# Mutating a minibinder against lysozyme

Target, lysozyme: MPYHLLTQFKKPKRTVTRAFLHCSASNKPEHDNPNVIGKWHRERGFSSIGYHFVITKDGSVWTGRDIEFTPAAQQGNNRATIAICLTGLAEFSEAQFKSLRDLCHEINEEYESEITFHGHCEVSAKSCPVFDYRQVLNLSPDGRLNQRSA

Starting binder, an 85-residue minibinder: GIQKYTYEEIQSLLDRAEAAIKKGNKSLIEYYKNLFLQFPRLEIRVGDRKITMELDLSKDMSLKDLANEIDDKVAMHVGYDIYLN

Predicted complex (target, then binder):
């Protein structure tokens, strides 16, 4: 069950219009890996981990579900999305936020700024992803990723 | 019965249903709604694999709700870890 570190984001063939941000809802060190999330999701009956990317506390970006398949991450809203999960609940590292920014800017460039970024809480009663993703990513009110200042 | 598609075919079908919704094309909306209501069971082919799933559909659901149920069940049952080669 080893997952690979992401080397470069490549666009899937399917249409994608939104990316959704999640947390794993655990601060336990033994839960700071994609294998545990994959196990939890298979125990729920999923064929694989539901997230495309997992960002662990050290800032490593792990690939999860193959990007060519829709995620199983935000019920009723899976189609045309990419799902990104940071391990954690109330404690996230600056390394995680740096990696999230880098990944989201790479995705945004590949979609020529035609994609919006959202927290799971925007379509669920849950507080997921818990961290202030709008501030971390400097998002517009409609979820557009603003260009980095010169 | 059981309706059979490749993964790409079911994604294309869902895309066409969404396009009908966005355009407000009432006859296409009714067409896709009636089509999806024939889907109590769905078989999705991915390469050599065939995956069968039960769908929770009713005639009281909108086309958007029918498409979301199909999409959610496909997402639950059809997905690979990157290491499934």
């Amino acid at each position: 069950m080893p997952y690979h570190l992401l080397t470069q984001f490549k666009k899937p063939k399917r249409t994608v219009t939104r990316a959704f941000l999640h947390c794993s809802a655990s601060n336990k060190p033994e839960h700071d890996n994609p294998n545990v999330i994959g196990k939890w999701h298979r125990e729920r009956g999923f064929s694989s981990i539901g997230y495309h990317f997992v960002i662990t506390k050290d800032g490593s970006v792990w690939t999860g579900r193959d990007i060519e398949f829709t995620p199983a991450a935000q019920q009723g809203n899976n189609r045309a999305t990419i799902a990104i999960c940071l391990t954690g609940l109330a404690e996230f590292s600056e390394a995680q936020f740096k990696s999230l920014r880098d990944l989201c800017h790479e995705i945004n460039e590949e979609y020529e700024s035609e994609i919006t970024f959202h927290g799971h809480c925007e379509v669920s009663a849950k507080s997921c992803p818990v961290f202030d993703y709008r501030q971390v990513l400097n998002l517009s009110p409609d979820g557009r990723l603003n260009q980095r200042s010169a | 019965g059981i309706q059979k598609y490749t993964y790409e075919e079911i994604q294309s079908l869902l895309d066409r249903a969404e396009a009908a919704i966005k355009k407000g094309n009432k006859s296409l909306i009714e067409y896709y709604k009636n089509l999806f209501l024939q889907f109590p069971r769905l078989e999705i082919r991915v390469g050599d694999r065939k995956i069968t799933m039960e769908l929770d559909l009713s005639k009281d659901m909108s086309l958007k709700d029918l498409a979301n149920e199909i999409d959610d069940k496909v997402a639950m049952h059809v997905g690979y870890d990157i290491y499934l080669n």

The site was mostly target loop, including G45 to I49, G64 to A72 and Q75 to R79. Binder helix 1 reached target F69, T70 and R79, and V46 on binder strand 2 also touched F69. Binder helix 3 lay across target G76, N78 and F46, then ran into a C-terminal tail that followed target S47 and D66 toward the target's N-terminus.

All structures and binding effects here were predicted by computer, and none was measured in a lab. Each trial mutated the best design so far and was compared with it.

## The binder's helices and strand 2

Trial 1, Y7F/D71N, ranked far lower than the starting design. Binder Y7 on helix 1 had packed against target F69 and hydrogen bonded to the T70 backbone. Phenylalanine kept the packing but had no hydroxyl for the bond. On helix 3, N71 still touched target R79 but lost the aspartate's bond to its backbone. The tail also lost bonds to target D66 and I49. Either mutation, or both, could have been responsible.

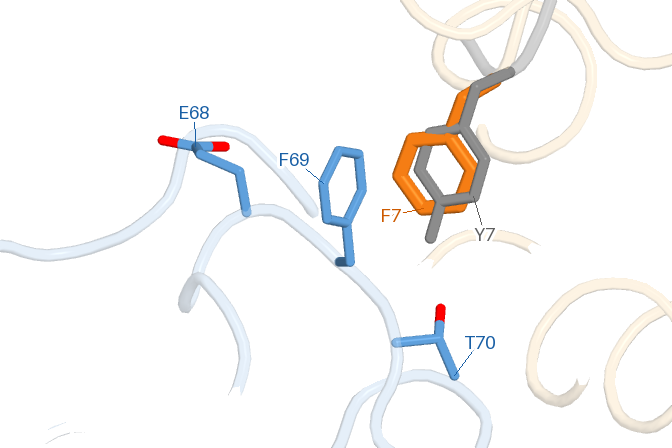
Y7F beside target E68, F69 and T70, with the old side chain gray, the new one orange and target residues blue. Here and below, any dashes link polar atoms that lie close in one sampled model; a bond that most other predictions lack is treated as absent in the text.

Predicted affinity fell in trial 2, L14Q/N68H. Binder position 14 on helix 1 still met target R79, now with a polar side chain. H68 on helix 3 kept the packing on target G76 and added a bond to its backbone. However, binder D72 lost its bond to target N78, and binder D81 its bond to target I49, so a local gain came with losses elsewhere.

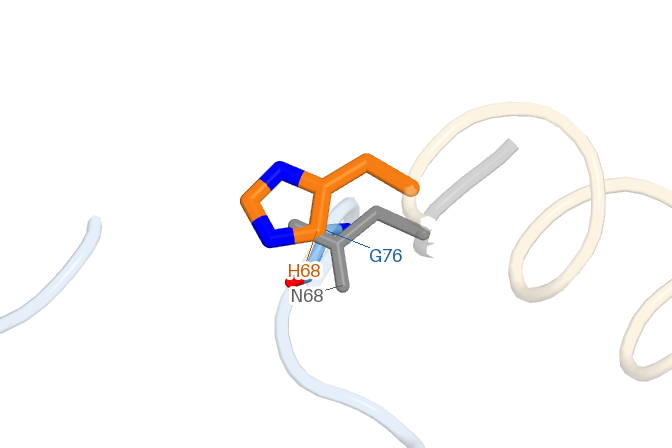
N68H beside target G76.

V46A, in trial 3, was predicted to be damaging. The binder's valine had rested on the ring of target F69, and alanine made no lasting contact. The binder shifted, forming some new contacts while its Y7 lost the bond to target T70 and its H77 and G79 lost theirs to target S47. The valine may have been a hydrophobic prop that set the binder's position.

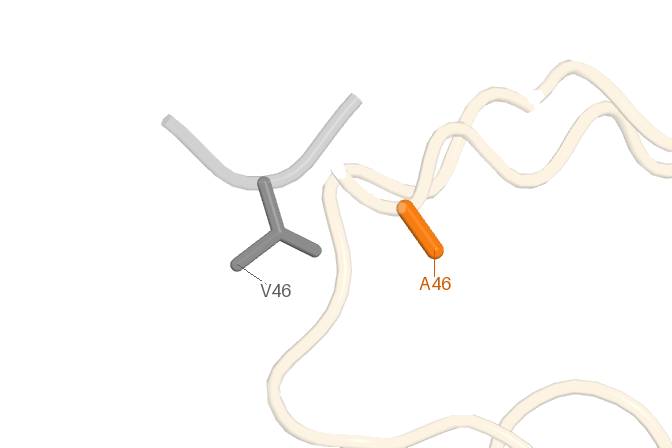
V46A, with the old binder laid onto the new pose and no target residue close enough to draw.

## The C-terminal tail and helix 1

Trial 4 combined Y7K/Y83I and ranked much lower. It removed both the binder ring that lay on target F69 and the tail ring that lay on target P2, Y3 and H4. No reliable binding pose emerged, so there were no new contacts to interpret. Lysine is a poor substitute for aromatic packing, but the two mutations could not be separated.

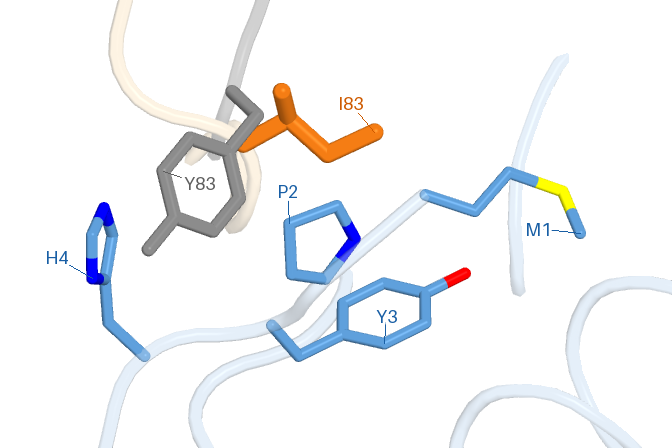
Y83I laid onto the earlier design's pose, beside target M1, P2, Y3 and H4.

With Y80F in trial 5, predicted affinity rose. This binder tail residue still packed on target F69 and paired its backbone with target D66, and its backbone now also bonded to target S48. Dropping the hydroxyl may have let the ring, and the tail with it, settle more comfortably. Y80F was carried forward.

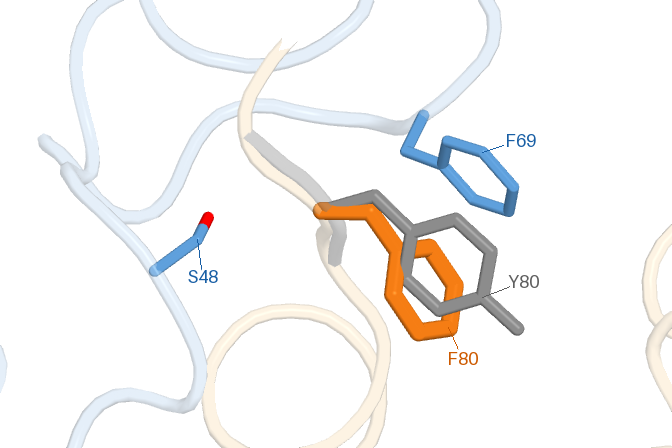
Y80F beside target S48 and F69.

Trial 6, E18A/N85Q, ranked higher, and both mutations were kept. In the preceding model, binder E18 on helix 1 had packed against target R79 and formed a salt bridge with it. Alanine only grazed the arginine, and binder L14 stopped packing there too. Position 85, at the tail's tip, had no consistent contact before or after. The contacts did not explain the gain, though that salt bridge was evidently dispensable.

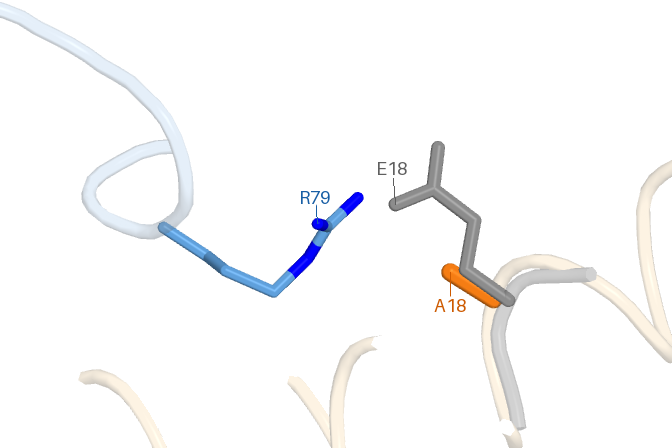
E18A beside target R79.

## The end of helix 3, the tail and strand 2

M76L was predicted to be strongly damaging in trial 7. Binder M76, near the end of helix 3, had packed on target G45 and F46. Leucine kept F46 and the backbone bonding to target S47 but lost G45, and binder D71 came away from target N78. A long, flexible methionine probably followed this surface better than a shorter, branched side chain could.

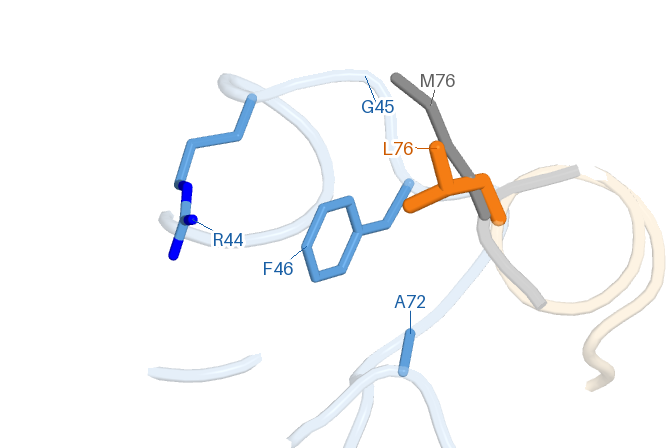
M76L beside target R44, G45, F46 and A72.

Trial 8 restored the tail tyrosine with F80Y, and predicted affinity fell sharply. The contacts with target F69 and D66 survived, but the backbone bond to target S48 disappeared, and binder D71 and A75 both lost touch with target N78. This mirrored trial 5 and suggested that, in this background, the hydroxyl disturbed the fit beyond its own neighborhood.

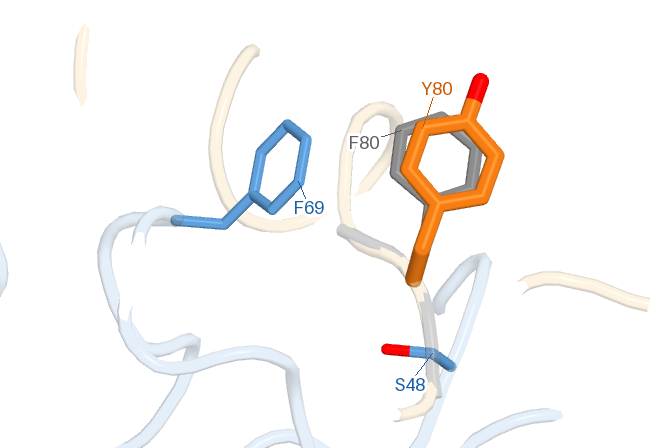
F80Y beside target S48 and F69.

In trial 9, V46Q ranked far lower. Like alanine, glutamine on binder strand 2 failed to hold contact with target F69, and the binder again moved. Binder Y7 lost its bond to the target T70 backbone, and binder D71 left target N78. Since a smaller residue and a longer polar one both lost the ring, valine's compact hydrophobic shape seemed to be what suited this spot.

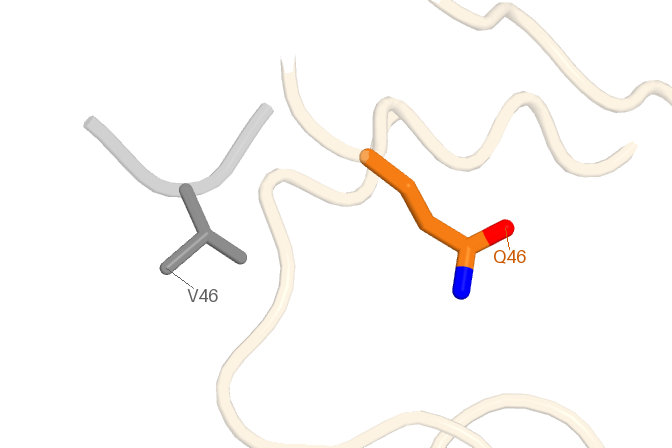
V46Q, with the old binder laid onto the new pose and no target residue near enough to show.

Predicted affinity dropped steeply with Y83L in trial 10. By then, binder Y83 in the tail no longer had a stable target contact, whereas leucine packed on target P2. The only loss was the distant bond from binder D71 to the target N78 backbone. These small changes did not account for so large an effect.

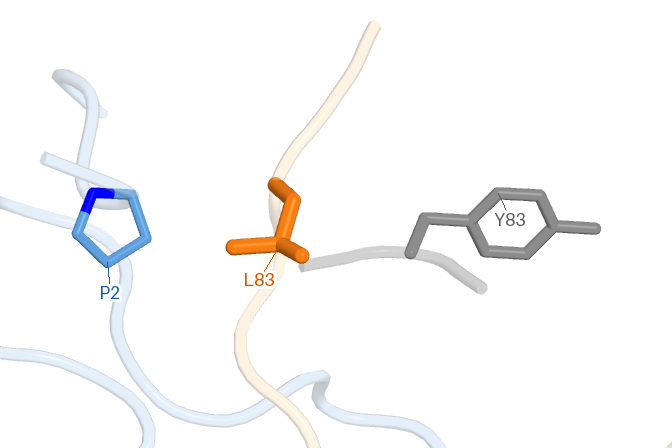
Y83L beside target P2, with the old binder laid onto the new pose.

Trial 11, G79L, was predicted to be severely damaging. Binder G79, early in the tail, had bonded through its backbone to target S47 and S48. With leucine, the binder could not be placed with confidence. Glycine allows close approach and unusual backbone angles, and the tail may have needed either.

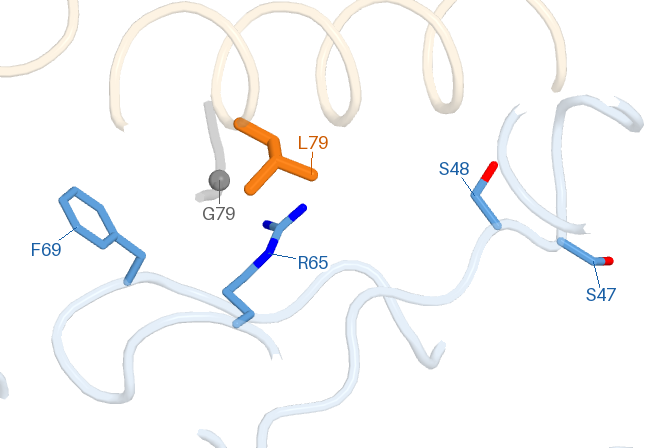
G79L beside target S47, S48, R65 and F69.

## Around target R79 and S47

D71T ranked higher in trial 12 and joined the best design so far. On binder helix 3, threonine gave up the aspartate's bonds to the backbone of target N78 and R79 but still packed on both residues. Target T70 gained hydrogen bonds from binder Y7 and Q11 and packing from binder A75, which let go of target N78. The compact, neutral side chain may have allowed the helices to seat better against T70.

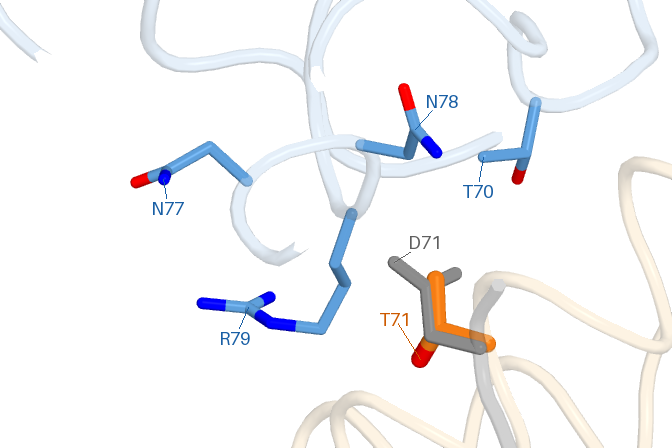
D71T beside target T70, N77, N78 and R79.

Trial 13 repeated G79L with T71 in place, and it ranked much lower. The binder glycine had still been bonding to target S47 and S48, and the leucine variant again had no trustworthy pose. Seeing this in two backgrounds strengthened the inference that the tail could not accommodate a bulky side chain there.

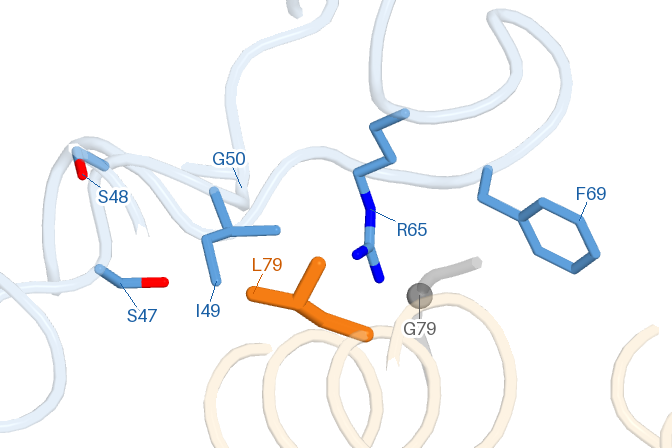
G79L beside target S47, S48, I49, G50, R65 and F69.

For L14F, trial 14, predicted affinity fell a long way. The leucine on binder helix 1 had only brushed target R79, while phenylalanine packed against it. Rings often stack well on arginine, but here binder D15 lost its salt bridge to R79, and binder Y7 and Q11 lost their newer bonds to target T70. The ring probably nudged helix 1 out of place, and added contacts from binder T71 and V78 did not compensate.

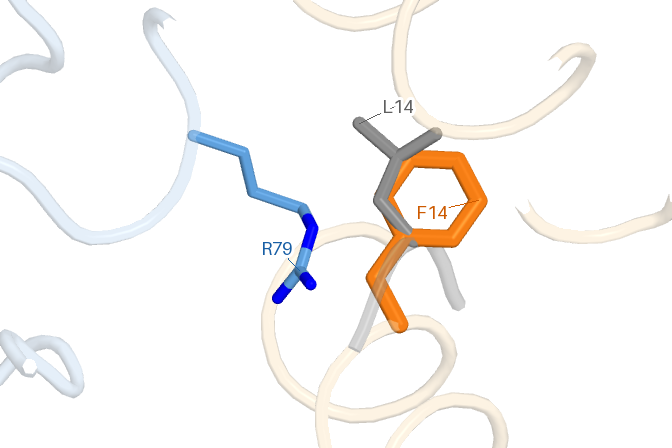
L14F beside target R79.

## The tail's backbone and the nearby helices

Trial 15, Q38K/I82P, was predicted to be damaging. Binder position 38 on helix 2 stayed out of steady contact. In the tail, I82 had paired backbone to backbone with target G64, whereas proline packed on target P2 instead. Binder F80 lost its pairing with target D66, G79 its bond to target S48, and V78 its packing on target F69. Proline lacks a backbone NH, making it a plausible cause, though Q38K could not be excluded.

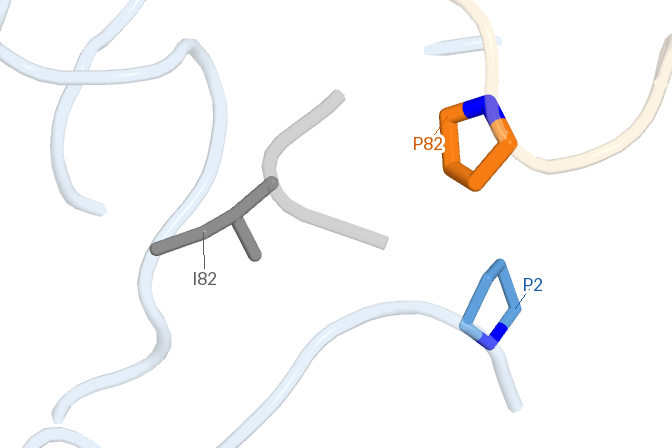
I82P beside target P2, with the old binder laid onto the new pose.

H77N ranked lower in trial 16. Binder H77, at the end of helix 3, had bonded to target S47 through its backbone. Asparagine hardly reached S47, and neighboring binder M76 lost target G45. Because the lost bond belonged to the backbone, histidine's role was probably indirect, perhaps shaping the end of the helix.

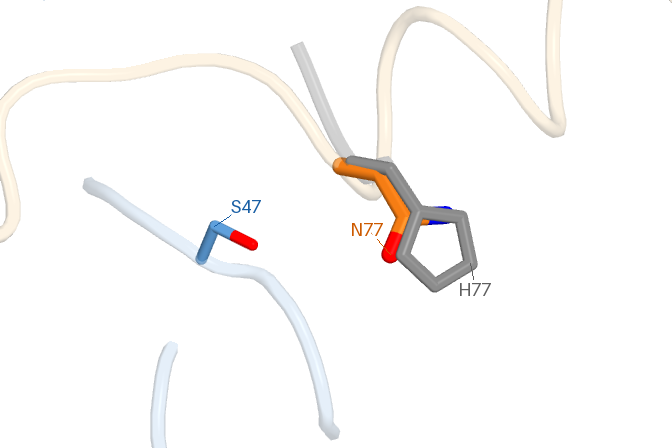
H77N beside target S47.

The charge reversal E69K was predicted to be tolerated in trial 17, ranking about level, and was not kept. Neither side chain at this binder helix 3 position engaged the target consistently, which likely explained why its charge mattered so little.

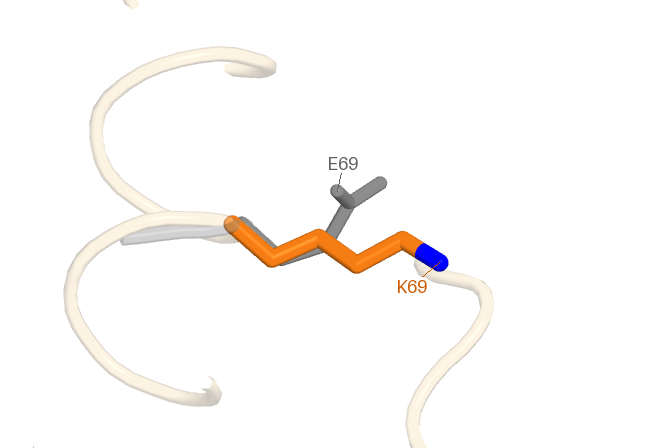
E69K, with no target residue close enough to draw.

Predicted affinity fell with F80Y/I82P in trial 18. Binder residue 80 lost both its packing on target F69 and its pairing with target D66, leaving it only skimming target S47 and S48. Binder P82 again exchanged the target G64 pairing for contact with target P2, and binder G79 lost its bond to target S48. The resemblance to trial 15 pointed toward proline, though it was never tested alone.

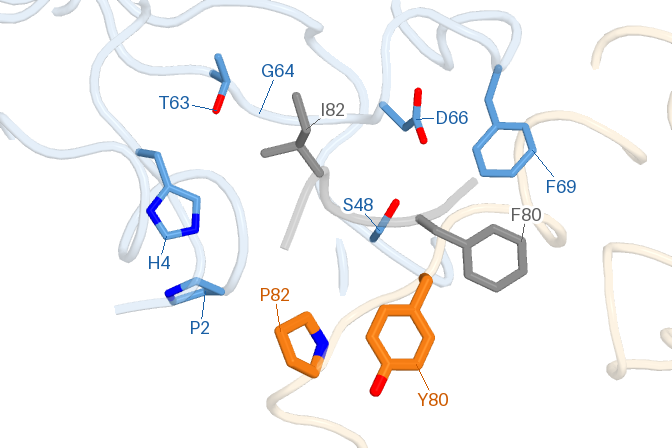
F80Y/I82P beside target P2, H4, S48, T63, G64, D66 and F69.

Trial 19, Q11E/F80Y, ranked about the same and was not adopted. Binder E11 on helix 1 bonded to target T70 as glutamine had, and binder Y80 kept the contacts with target D66 and F69. The tyrosine's cost therefore seemed to depend on context. Glutamate might have offset it, or T71 might have changed the fit, and the contacts did not say which.

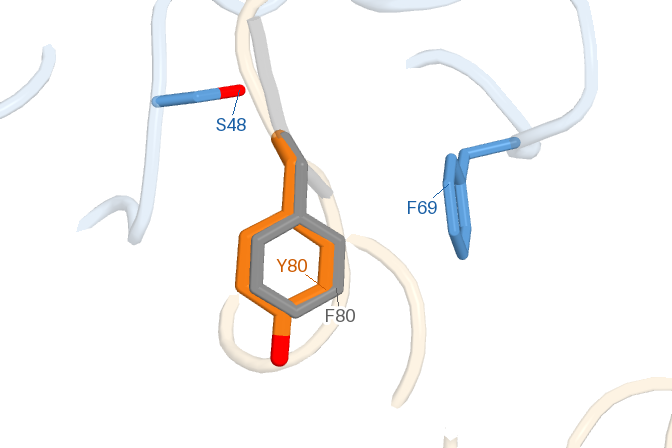
F80Y beside target S48 and F69.

## The whole interface

The best design overall came from trial 12 and carried E18A/D71T/Y80F/N85Q. It ranked far higher than the starting binder, and its interface was predicted with confidence.

Final sequence: GIQKYTYEEIQSLLDRAAAAIKKGNKSLIEYYKNLFLQFPRLEIRVGDRKITMELDLSKDMSLKDLANEITDKVAMHVGFDIYLQ

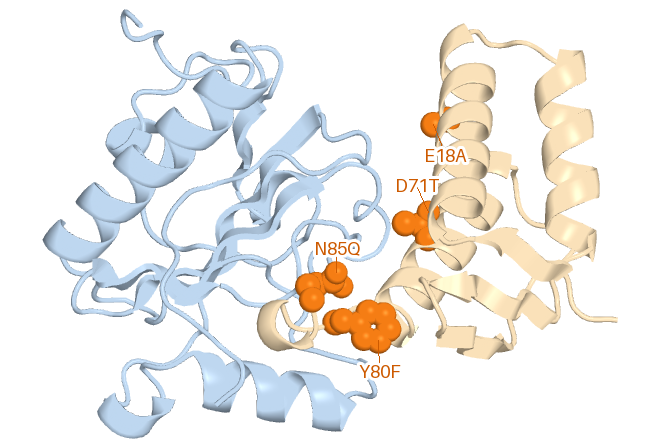
The final complex, with the target pale blue, the binder pale orange and the side chains that differ from the start as orange spheres.

The predictions favored surrounding target F69 with hydrophobic side chains from binder Y7, V46, V78 and F80. Valine beat both alanine and glutamine at 46. Phenylalanine was the safer ring at 80, although tyrosine was tolerated alongside Q11E in the T71 background. Next door, target T70 took hydrogen bonds from the polar side chains of binder Y7 and Q11.

Along target S47, S48, G64 and D66, the predictions favored a binder backbone free to approach and hydrogen bond. That meant glycine at 79, histidine over asparagine at 77, and probably no proline at 82. Methionine at 76 covered target G45 and F46 better than leucine, and binder D81 supplied a salt bridge to target R42.

Around target G76, N78 and R79, the preferred design used polar binder N68 and D72, a compact threonine at 71 and a salt bridge from D15, with no need for another from position 18. Substitutions to avoid also included phenylalanine at 14 and leucine at 83, each of which added a contact yet sharply lowered predicted affinity.